User: An arginine on a target helix faces an antibody Fv, with acidic residues in a loop nearby. The target is a DUF3081 family protein from Thaumasiovibrio, or possibly one domain of it.

Target: MKNQINVRTLLDVFETLRRHGVATEAGFELDDVVGTDTGDGYSLRLSDADVSVDLNFHNTYHFEVADEPTNINLTEQDVLAHKEAKINRFITKMLGILEKYPHVSP

Starting Fv: VH: EVQLVESGGGVVQPGGSLRLSCAASGFTLSYYNMHWVRQAPGKGLEWVSVILVIGGTTYYADSVKGRFSISRDDSKNSLYLQMNSLRTEDTALYYCAKADLLPSYDSKDLAYAMYVWGQGTTVTVSS VL: QSVLTQPPSASGTPGQRVTISCSGSSSDIDSDGVNWYQQLPGTAPKLLIYSNNNRPSGVPDRFSGSKSGTSASLAISGLQSEDEADYYCAASYGELIWVFGGGTKLTVL

Folding the sequences together gives this model.
Amino acid sequence: MKNQINVRTLLDVFETLRRHGVATEAGFELDDVVGTDTGDGYSLRLSDADVSVDLNFHNTYHFEVADEPTNINLTEQDVLAHKEAKINRFITKMLGILEKYPHVSP
Amino acid sequence: EVQLVESGGGVVQPGGSLRLSCAASGFTLSYYNMHWVRQAPGKGLEWVSVILVIGGTTYYADSVKGRFSISRDDSKNSLYLQMNSLRTEDTALYYCAKADLLPSYDSKDLAYAMYVWGQGTTVTVSS
Amino acid sequence: QSVLTQPPSASGTPGQRVTISCSGSSSDIDSDGVNWYQQLPGTAPKLLIYSNNNRPSGVPDRFSGSKSGTSASLAISGLQSEDEADYYCAASYGELIWVFGGGTKLTVL
């Protein structure tokens, strides 16, 4: 799961949010995805309600999944599957944005 | 203009193998969860397999696990189902389907649905 | 290994309202919502209802869905001859794995 999506693709998503998103206090938002510019020159964040990813210049990344306060009775395997589904859903939203909105690549 | 076209069906003996193809147009196939669903003659729909957006992570129905392998080729914008150790009960019309995330009126999040389907390709397993 | 149960058949006359039920265990139907598919003879399935009660673009509002507990229902009001088809409910687990009901053949008399 980690590092399987191209960092360039994540950067394209961020730029698409910048060009087509609604301005917010911390950045911009489009189709339930939030882009945040941390102001340190190249540290960028993409997130939805459950998942975030931080992008660094020339660095790898990994997805952070917010703790789920419900369903405390889930098994460890069910918790891992739930997190994978949330990450896959977040990635699907981001790639859908690249399909839907004009940007450099398509 | 979004379209899925299945191919590669045919007649095969039990124990044989067959590879189905699903060509996608009008969208980038690797951006969506992609499914295979089958329908035996005169029977209902049966979900077969999914390939996720990331990592080629795959899931299978118990009836085909260990015998079928779903895959995709991003350069050809195509989905595949490799079917091995075929049985007569695998005889069916095989559809590929694209899962979309659609807006839900009662929910603040998006909901998956198999929204775009091909017309299917027929697999017959008989001696 | 979930099972979604539908009546094998249903019928109505033009203009009537028909309902088709879909039932399962609490673990089957309390997941990510219930979808409904229409399959006209000789055609691929078509998404009719998703996430219990949502209609995709192009589906007439005489088609509606609902869910209560472990049971879901598809309602067709103002029944028309072209509604004669097979109808399937479907539910997912973790948004990844799907299961279909056995299907209901609707006859318009």

What holds them together?

Model: All structures and outcomes here are model predictions, untested by experiment. H: and L: mark the heavy and light chains, each numbered sequentially; unprefixed residues are the target's. The arginine, R89, forms salt bridges with H:D109 and L:E95. CDR-H1 and CDR-H2 meet N88, while CDR-H1 also reaches L95 and E99.

User: What do H:L101F and H:L110I do in CDR-H3?

Model: They underperform badly in silico. Originally, H:L101 packs against R89, T92 and K93, while H:L110 touches K93 and hydrogen-bonds to R89 through its backbone. No reliable pose emerges afterward, so crowding by the ring or the shifted branch is only a guess.

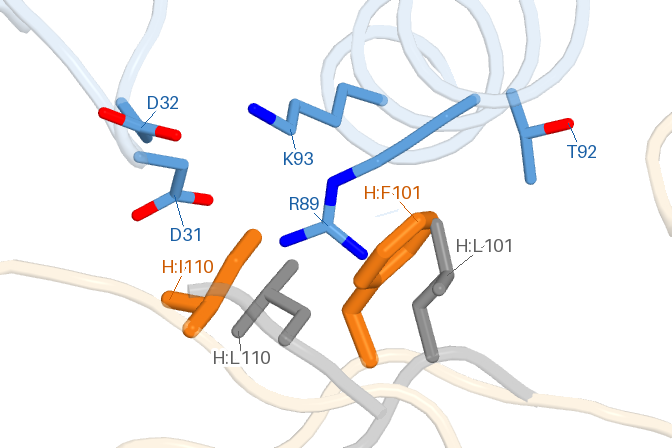
H:L110I and H:L101F near R89, T92 and K93, with old side chains gray, new ones orange and target residues blue. In every panel, a dashed line is a polar contact in that particular model; the text goes by what most predictions agree on, which may be fewer bonds.

User: And H:Y31H with H:V53A?

Model: The predicted effect is strongly negative. H:Y31 lies against L95 and E99, and the H:V53 backbone hydrogen-bonds to N88. Both side chains shrink, possibly losing packing, but the new complex is too uncertain to tell.

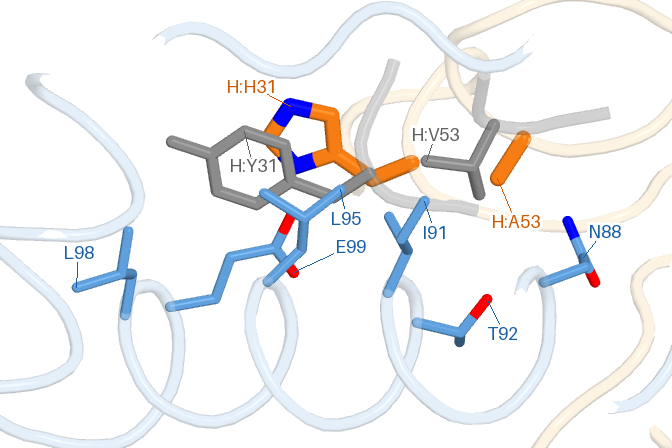
H:Y31H and H:V53A with N88, I91, L95 and E99.

User: What about H:Y31F, H:D109E and H:Y112R?

Model: This trial is predicted to be very harmful, with no dependable pose. The mutations remove a hydroxyl near E99, lengthen the acid that pairs with R89 and K93, and replace a ring grazing R89 with a potentially repulsive positive charge. Their effects cannot be separated.

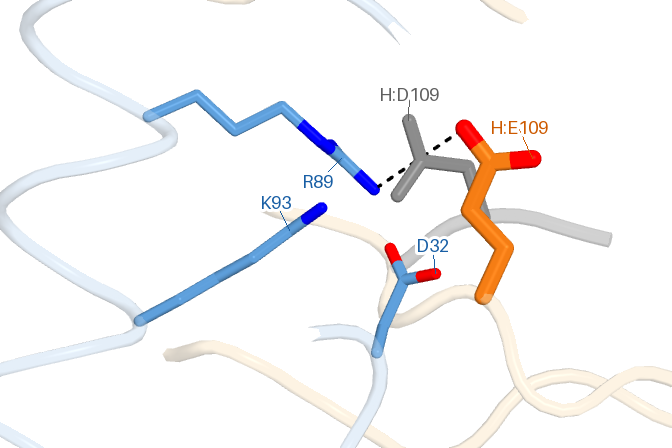
H:D109E with D32, R89 and K93.

User: How do H:L52E and L:G94D fare?

Model: They fall far below the start in silico. H:L52 rests on N88, and L:G94 in CDR-L3 only brushes A85. The new contacts are unresolved, though burying a charge against N88 could be costly.

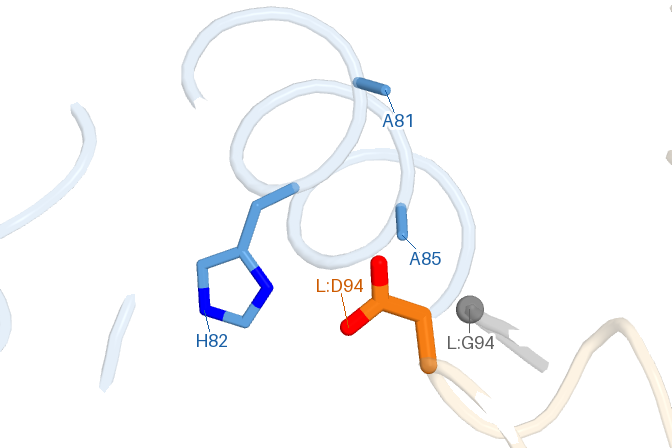
L:G94D with A81, H82 and A85.

User: What about H:Y31L with H:N33K?

Model: The predicted effect is again severely negative, and the model cannot place the antibody with confidence. H:N33 hydrogen-bonds to N88, and a long, charged lysine may not fit there. The ring beside L95 is also gone.

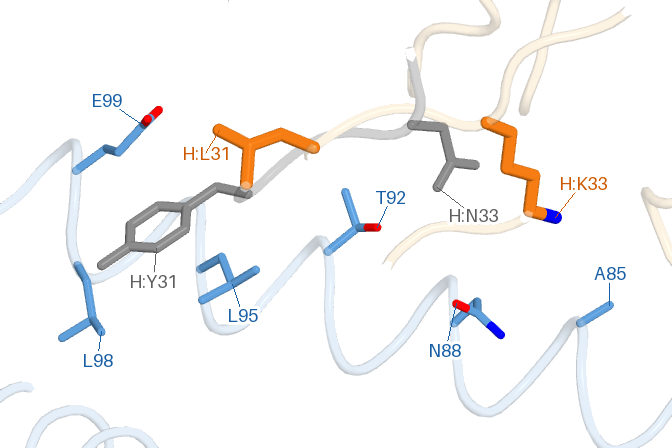
H:Y31L and H:N33K with N88, L95 and E99.

User: What happens with H:T57W, H:L110Y and H:Y112F?

Model: This trial outperforms the start in silico and becomes the current lead. H:W57 in CDR-H2 packs on E84 and I87, where threonine has no steady contact. H:Y110 keeps K93 and reaches D32, while H:F112 turns a glancing touch into packing on R89 and T92. Broader coverage by aromatic rings probably helps, though no single mutation can be credited.

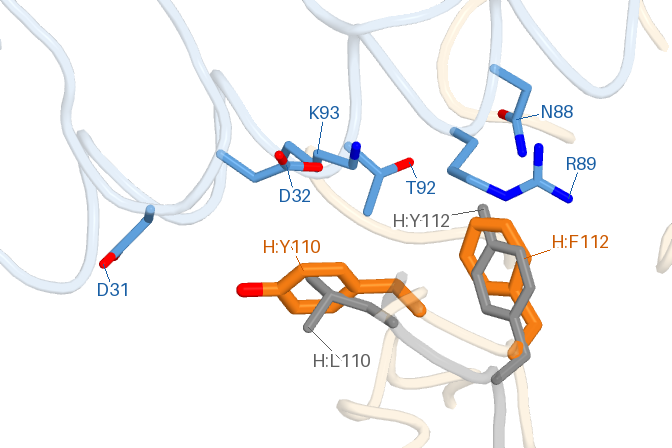
H:L110Y and H:Y112F with D32, R89, T92 and K93.

User: And adding H:G55P and L:G94D?

Model: The pair is predicted to be helpful, and both carry forward. H:P55 packs on N3, which glycine only skims, and may stiffen CDR-H2. L:D94 packs on H82 and A85 and hydrogen-bonds to H82, a natural partner for a carboxylate. This suggests that H:L52E is the problem in the earlier pairing, although the backgrounds differ.

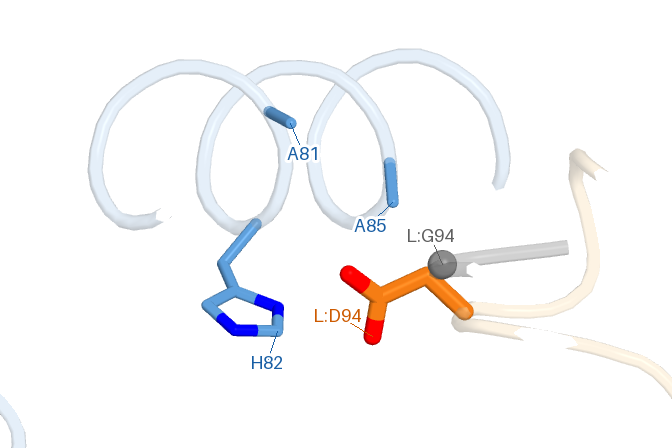
L:G94D beside A81, H82 and A85.

User: Next, H:Y110Q with L:E95D?

Model: The predicted effect is neutral, so the current lead stays. H:Q110 loses the ring's packing on D31 and D32 but retains the backbone hydrogen bond to R89. L:D95, though shorter, preserves the R89 salt bridge. The ring's contact with the acidic loop appears dispensable.

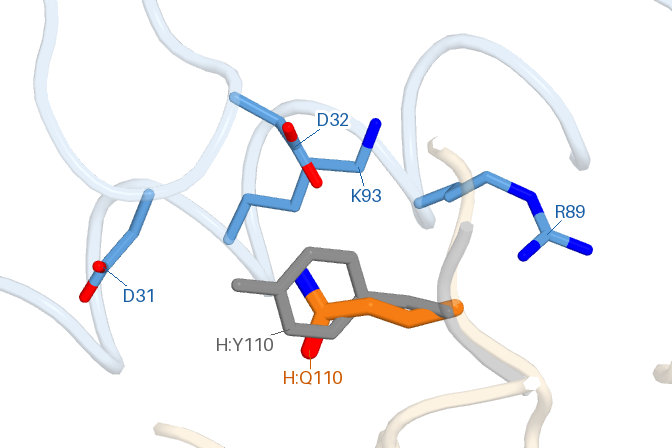
H:Y110Q with D31, D32, R89 and K93.

User: How about H:T28Q and H:L52I?

Model: They underperform the current lead by a wide margin in silico. H:Q28 keeps a backbone hydrogen bond to E99 but loses threonine's additional one. H:I52 still touches N88, yet the H:N33 bond to N88 disappears, as does H:W57 packing on I87. Branching nearer the backbone may displace these neighbors.

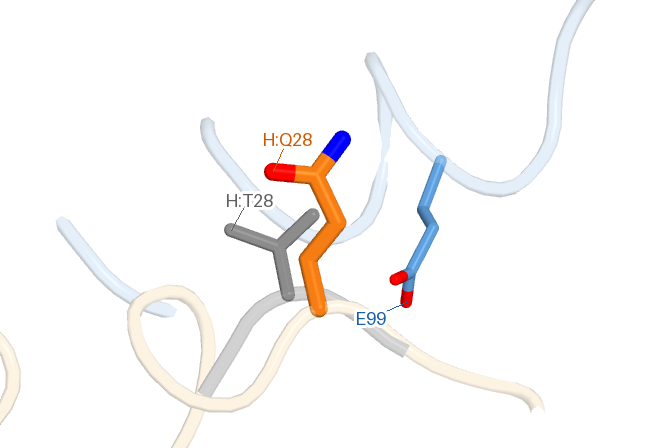
H:T28Q with E99.

User: What do H:L52M and H:I54N do?

Model: They are predicted to be harmful. H:M52 keeps the N88 contact, while H:N54 retains I91 but trades N3 and I5 for Q4. A polar amide probably suits these isoleucines less well, and a new hydrogen bond from H:W57 to E84 does not make up the loss.

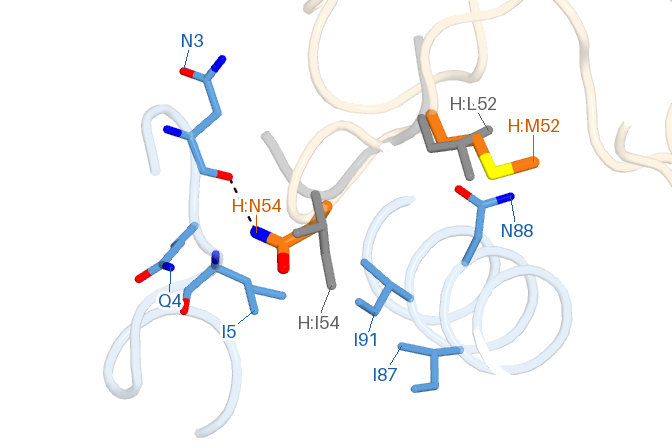
H:I54N and H:L52M with N3, Q4, I5, N88 and I91.

User: And H:W57T with L:Y93D?

Model: The pair is predicted to be harmless, but brings no gain and is not kept. H:T57 loses I87 and scarcely reaches E84, L:D93 gives up tyrosine's packing on H82, and both H:N33 and H:V53 lose hydrogen bonds to N88. New packing by H:I54 on N88 and H:P55 on Q4 may compensate, but the contacts do not really explain the tolerance.

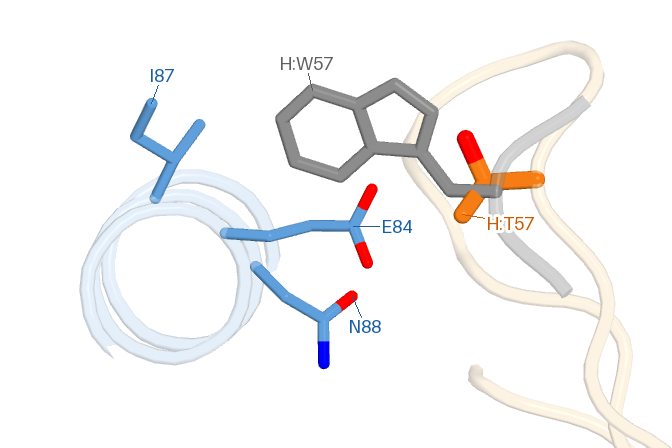
H:W57T with E84, I87 and N88.

User: What about H:Y32L with H:L52I?

Model: The predicted effect is strongly negative. H:Y32 packs on E99 and hydrogen-bonds to it, whereas leucine makes no lasting contact. H:I52 still meets N88, and again the H:N33 bond and the H:W57 contact with I87 vanish. The repetition casts suspicion on isoleucine, though both of its trials also disturb E99.

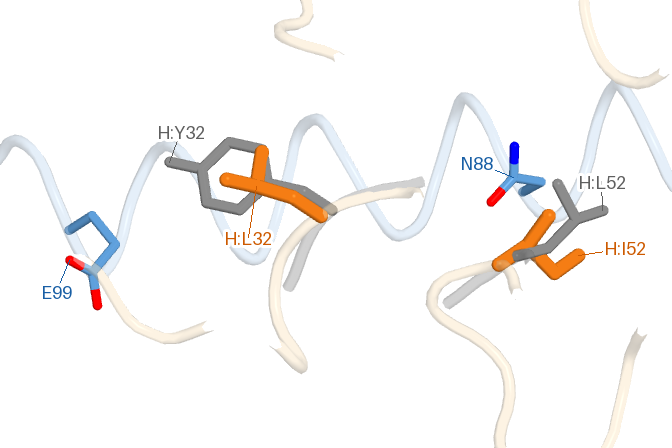
H:Y32L and H:L52I with N88 and E99.

User: How do H:Y31N and L:L96I compare?

Model: They outperform the current lead in silico and are carried forward. H:N31 keeps the L95 packing and hydrogen-bonds to E99, where tyrosine only packs. L:I96 touches A85 just as leucine does. An amide donating to a carboxylate is the likelier source of the gain. The earlier histidine, phenylalanine and leucine at this CDR-H1 position all come with other mutations, so they cannot be ranked against it.

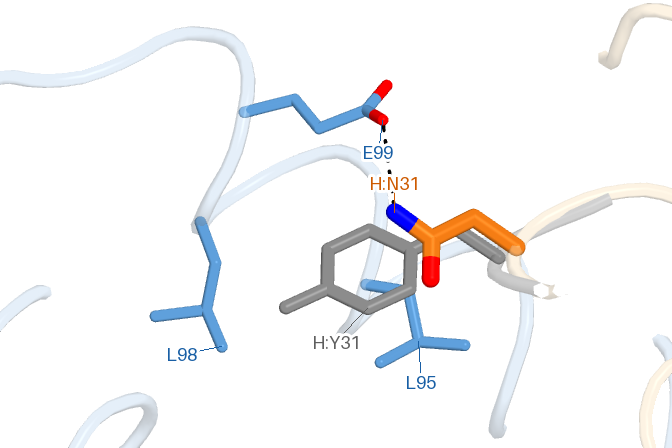
H:Y31N with L95, L98 and E99.

User: Then L:E95D with L:I96L?

Model: The design holds level in silico, and the current lead stays. L:D95 forms a salt bridge with R89, which glutamate now hardly contacts, and L:L96 adds A81 to its A85 packing. Since restoring leucine costs nothing overall, this fits H:N31 supplying the previous gain.

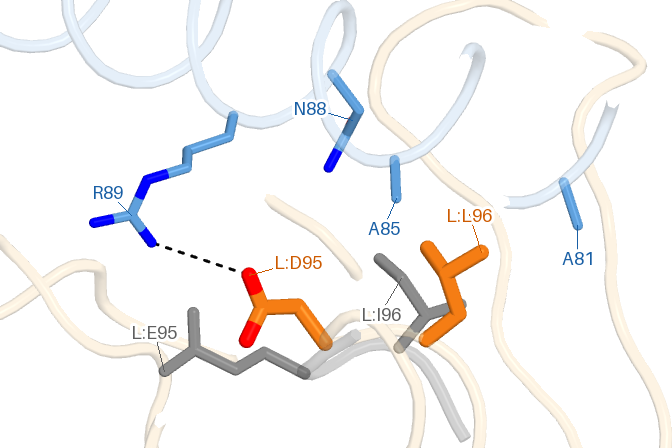
L:I96L and L:E95D with A81, A85 and R89.

User: And H:L52Y with L:I96Y?

Model: The predicted effect is negligible, and neither is kept. H:Y52 retains N88 and adds A85, while L:Y96 shifts from A85 to A81. L:D32 gains a salt bridge with R89, but L:D94 loses its bond to H82. Gains and losses may cancel, and there seems to be room for a ring beside N88.

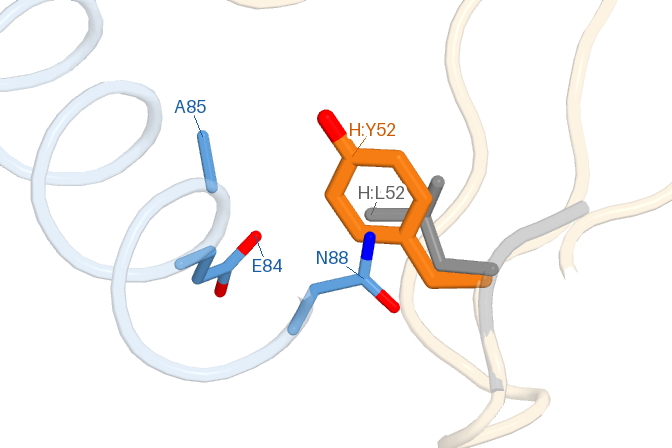
H:L52Y with E84, A85 and N88.

User: What about H:N33L with H:L52S?

Model: They are predicted to be highly harmful. H:L33 cannot reproduce asparagine's hydrogen bond and only grazes N88. H:S52 makes a hydrogen bond there instead, but leucine's packing is lost, along with that of H:V53 on N88. Moving the polar partner and thinning the surrounding packing apparently makes a poor exchange.

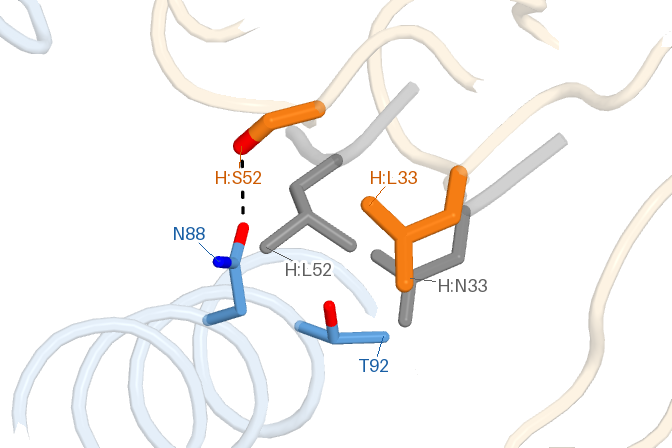
H:N33L and H:L52S with N88 and T92.

User: Which design is best overall, and what does this target want?

Model: The current lead, carrying H:Y31N, H:G55P, H:T57W, H:L110Y, H:Y112F, L:G94D and L:L96I, far outperforms the start in silico, with a confidently modelled interface.

Final Fv: VH: EVQLVESGGGVVQPGGSLRLSCAASGFTLSNYNMHWVRQAPGKGLEWVSVILVIPGWTYYADSVKGRFSISRDDSKNSLYLQMNSLRTEDTALYYCAKADLLPSYDSKDYAFAMYVWGQGTTVTVSS VL: QSVLTQPPSASGTPGQRVTISCSGSSSDIDSDGVNWYQQLPGTAPKLLIYSNNNRPSGVPDRFSGSKSGTSASLAISGLQSEDEADYYCAASYDEIIWVFGGGTKLTVL

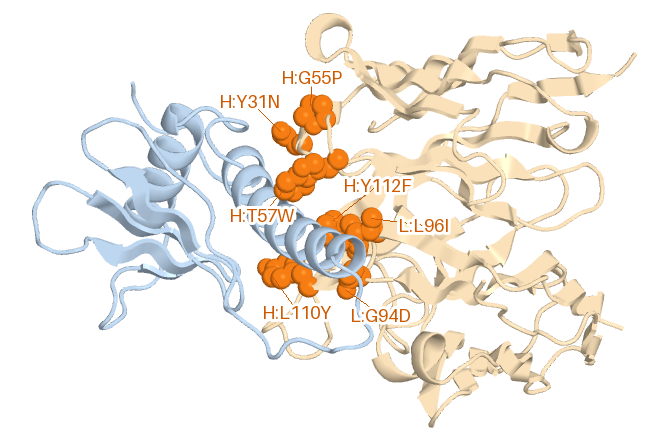
The final complex, with the target pale blue, the binder pale orange and side chains that differ from the start as orange spheres.

The predictions favor hydrogen-bonding partners for E99, supplied by H:N31 and H:Y32, with threonine retained at H:28. Around N88, they favor a small amide at H:33, leucine or tyrosine at H:52, and nonpolar H:V53 and H:I54 against I91. R89 and T92 suit packing from H:L101 and H:F112, with R89 also engaging the acid H:D109 and the backbone of H:110. Aspartate at L:94 complements H82. There is more freedom in the side chains at H:57, H:110 and L:93, L:95 and L:96.

Because every trial combines mutations, the warnings are inferences. The predictions argue against removing E99's polar partners, placing lysine or leucine at H:33, making H:54 polar, or putting a charged, tiny or beta-branched residue at H:52.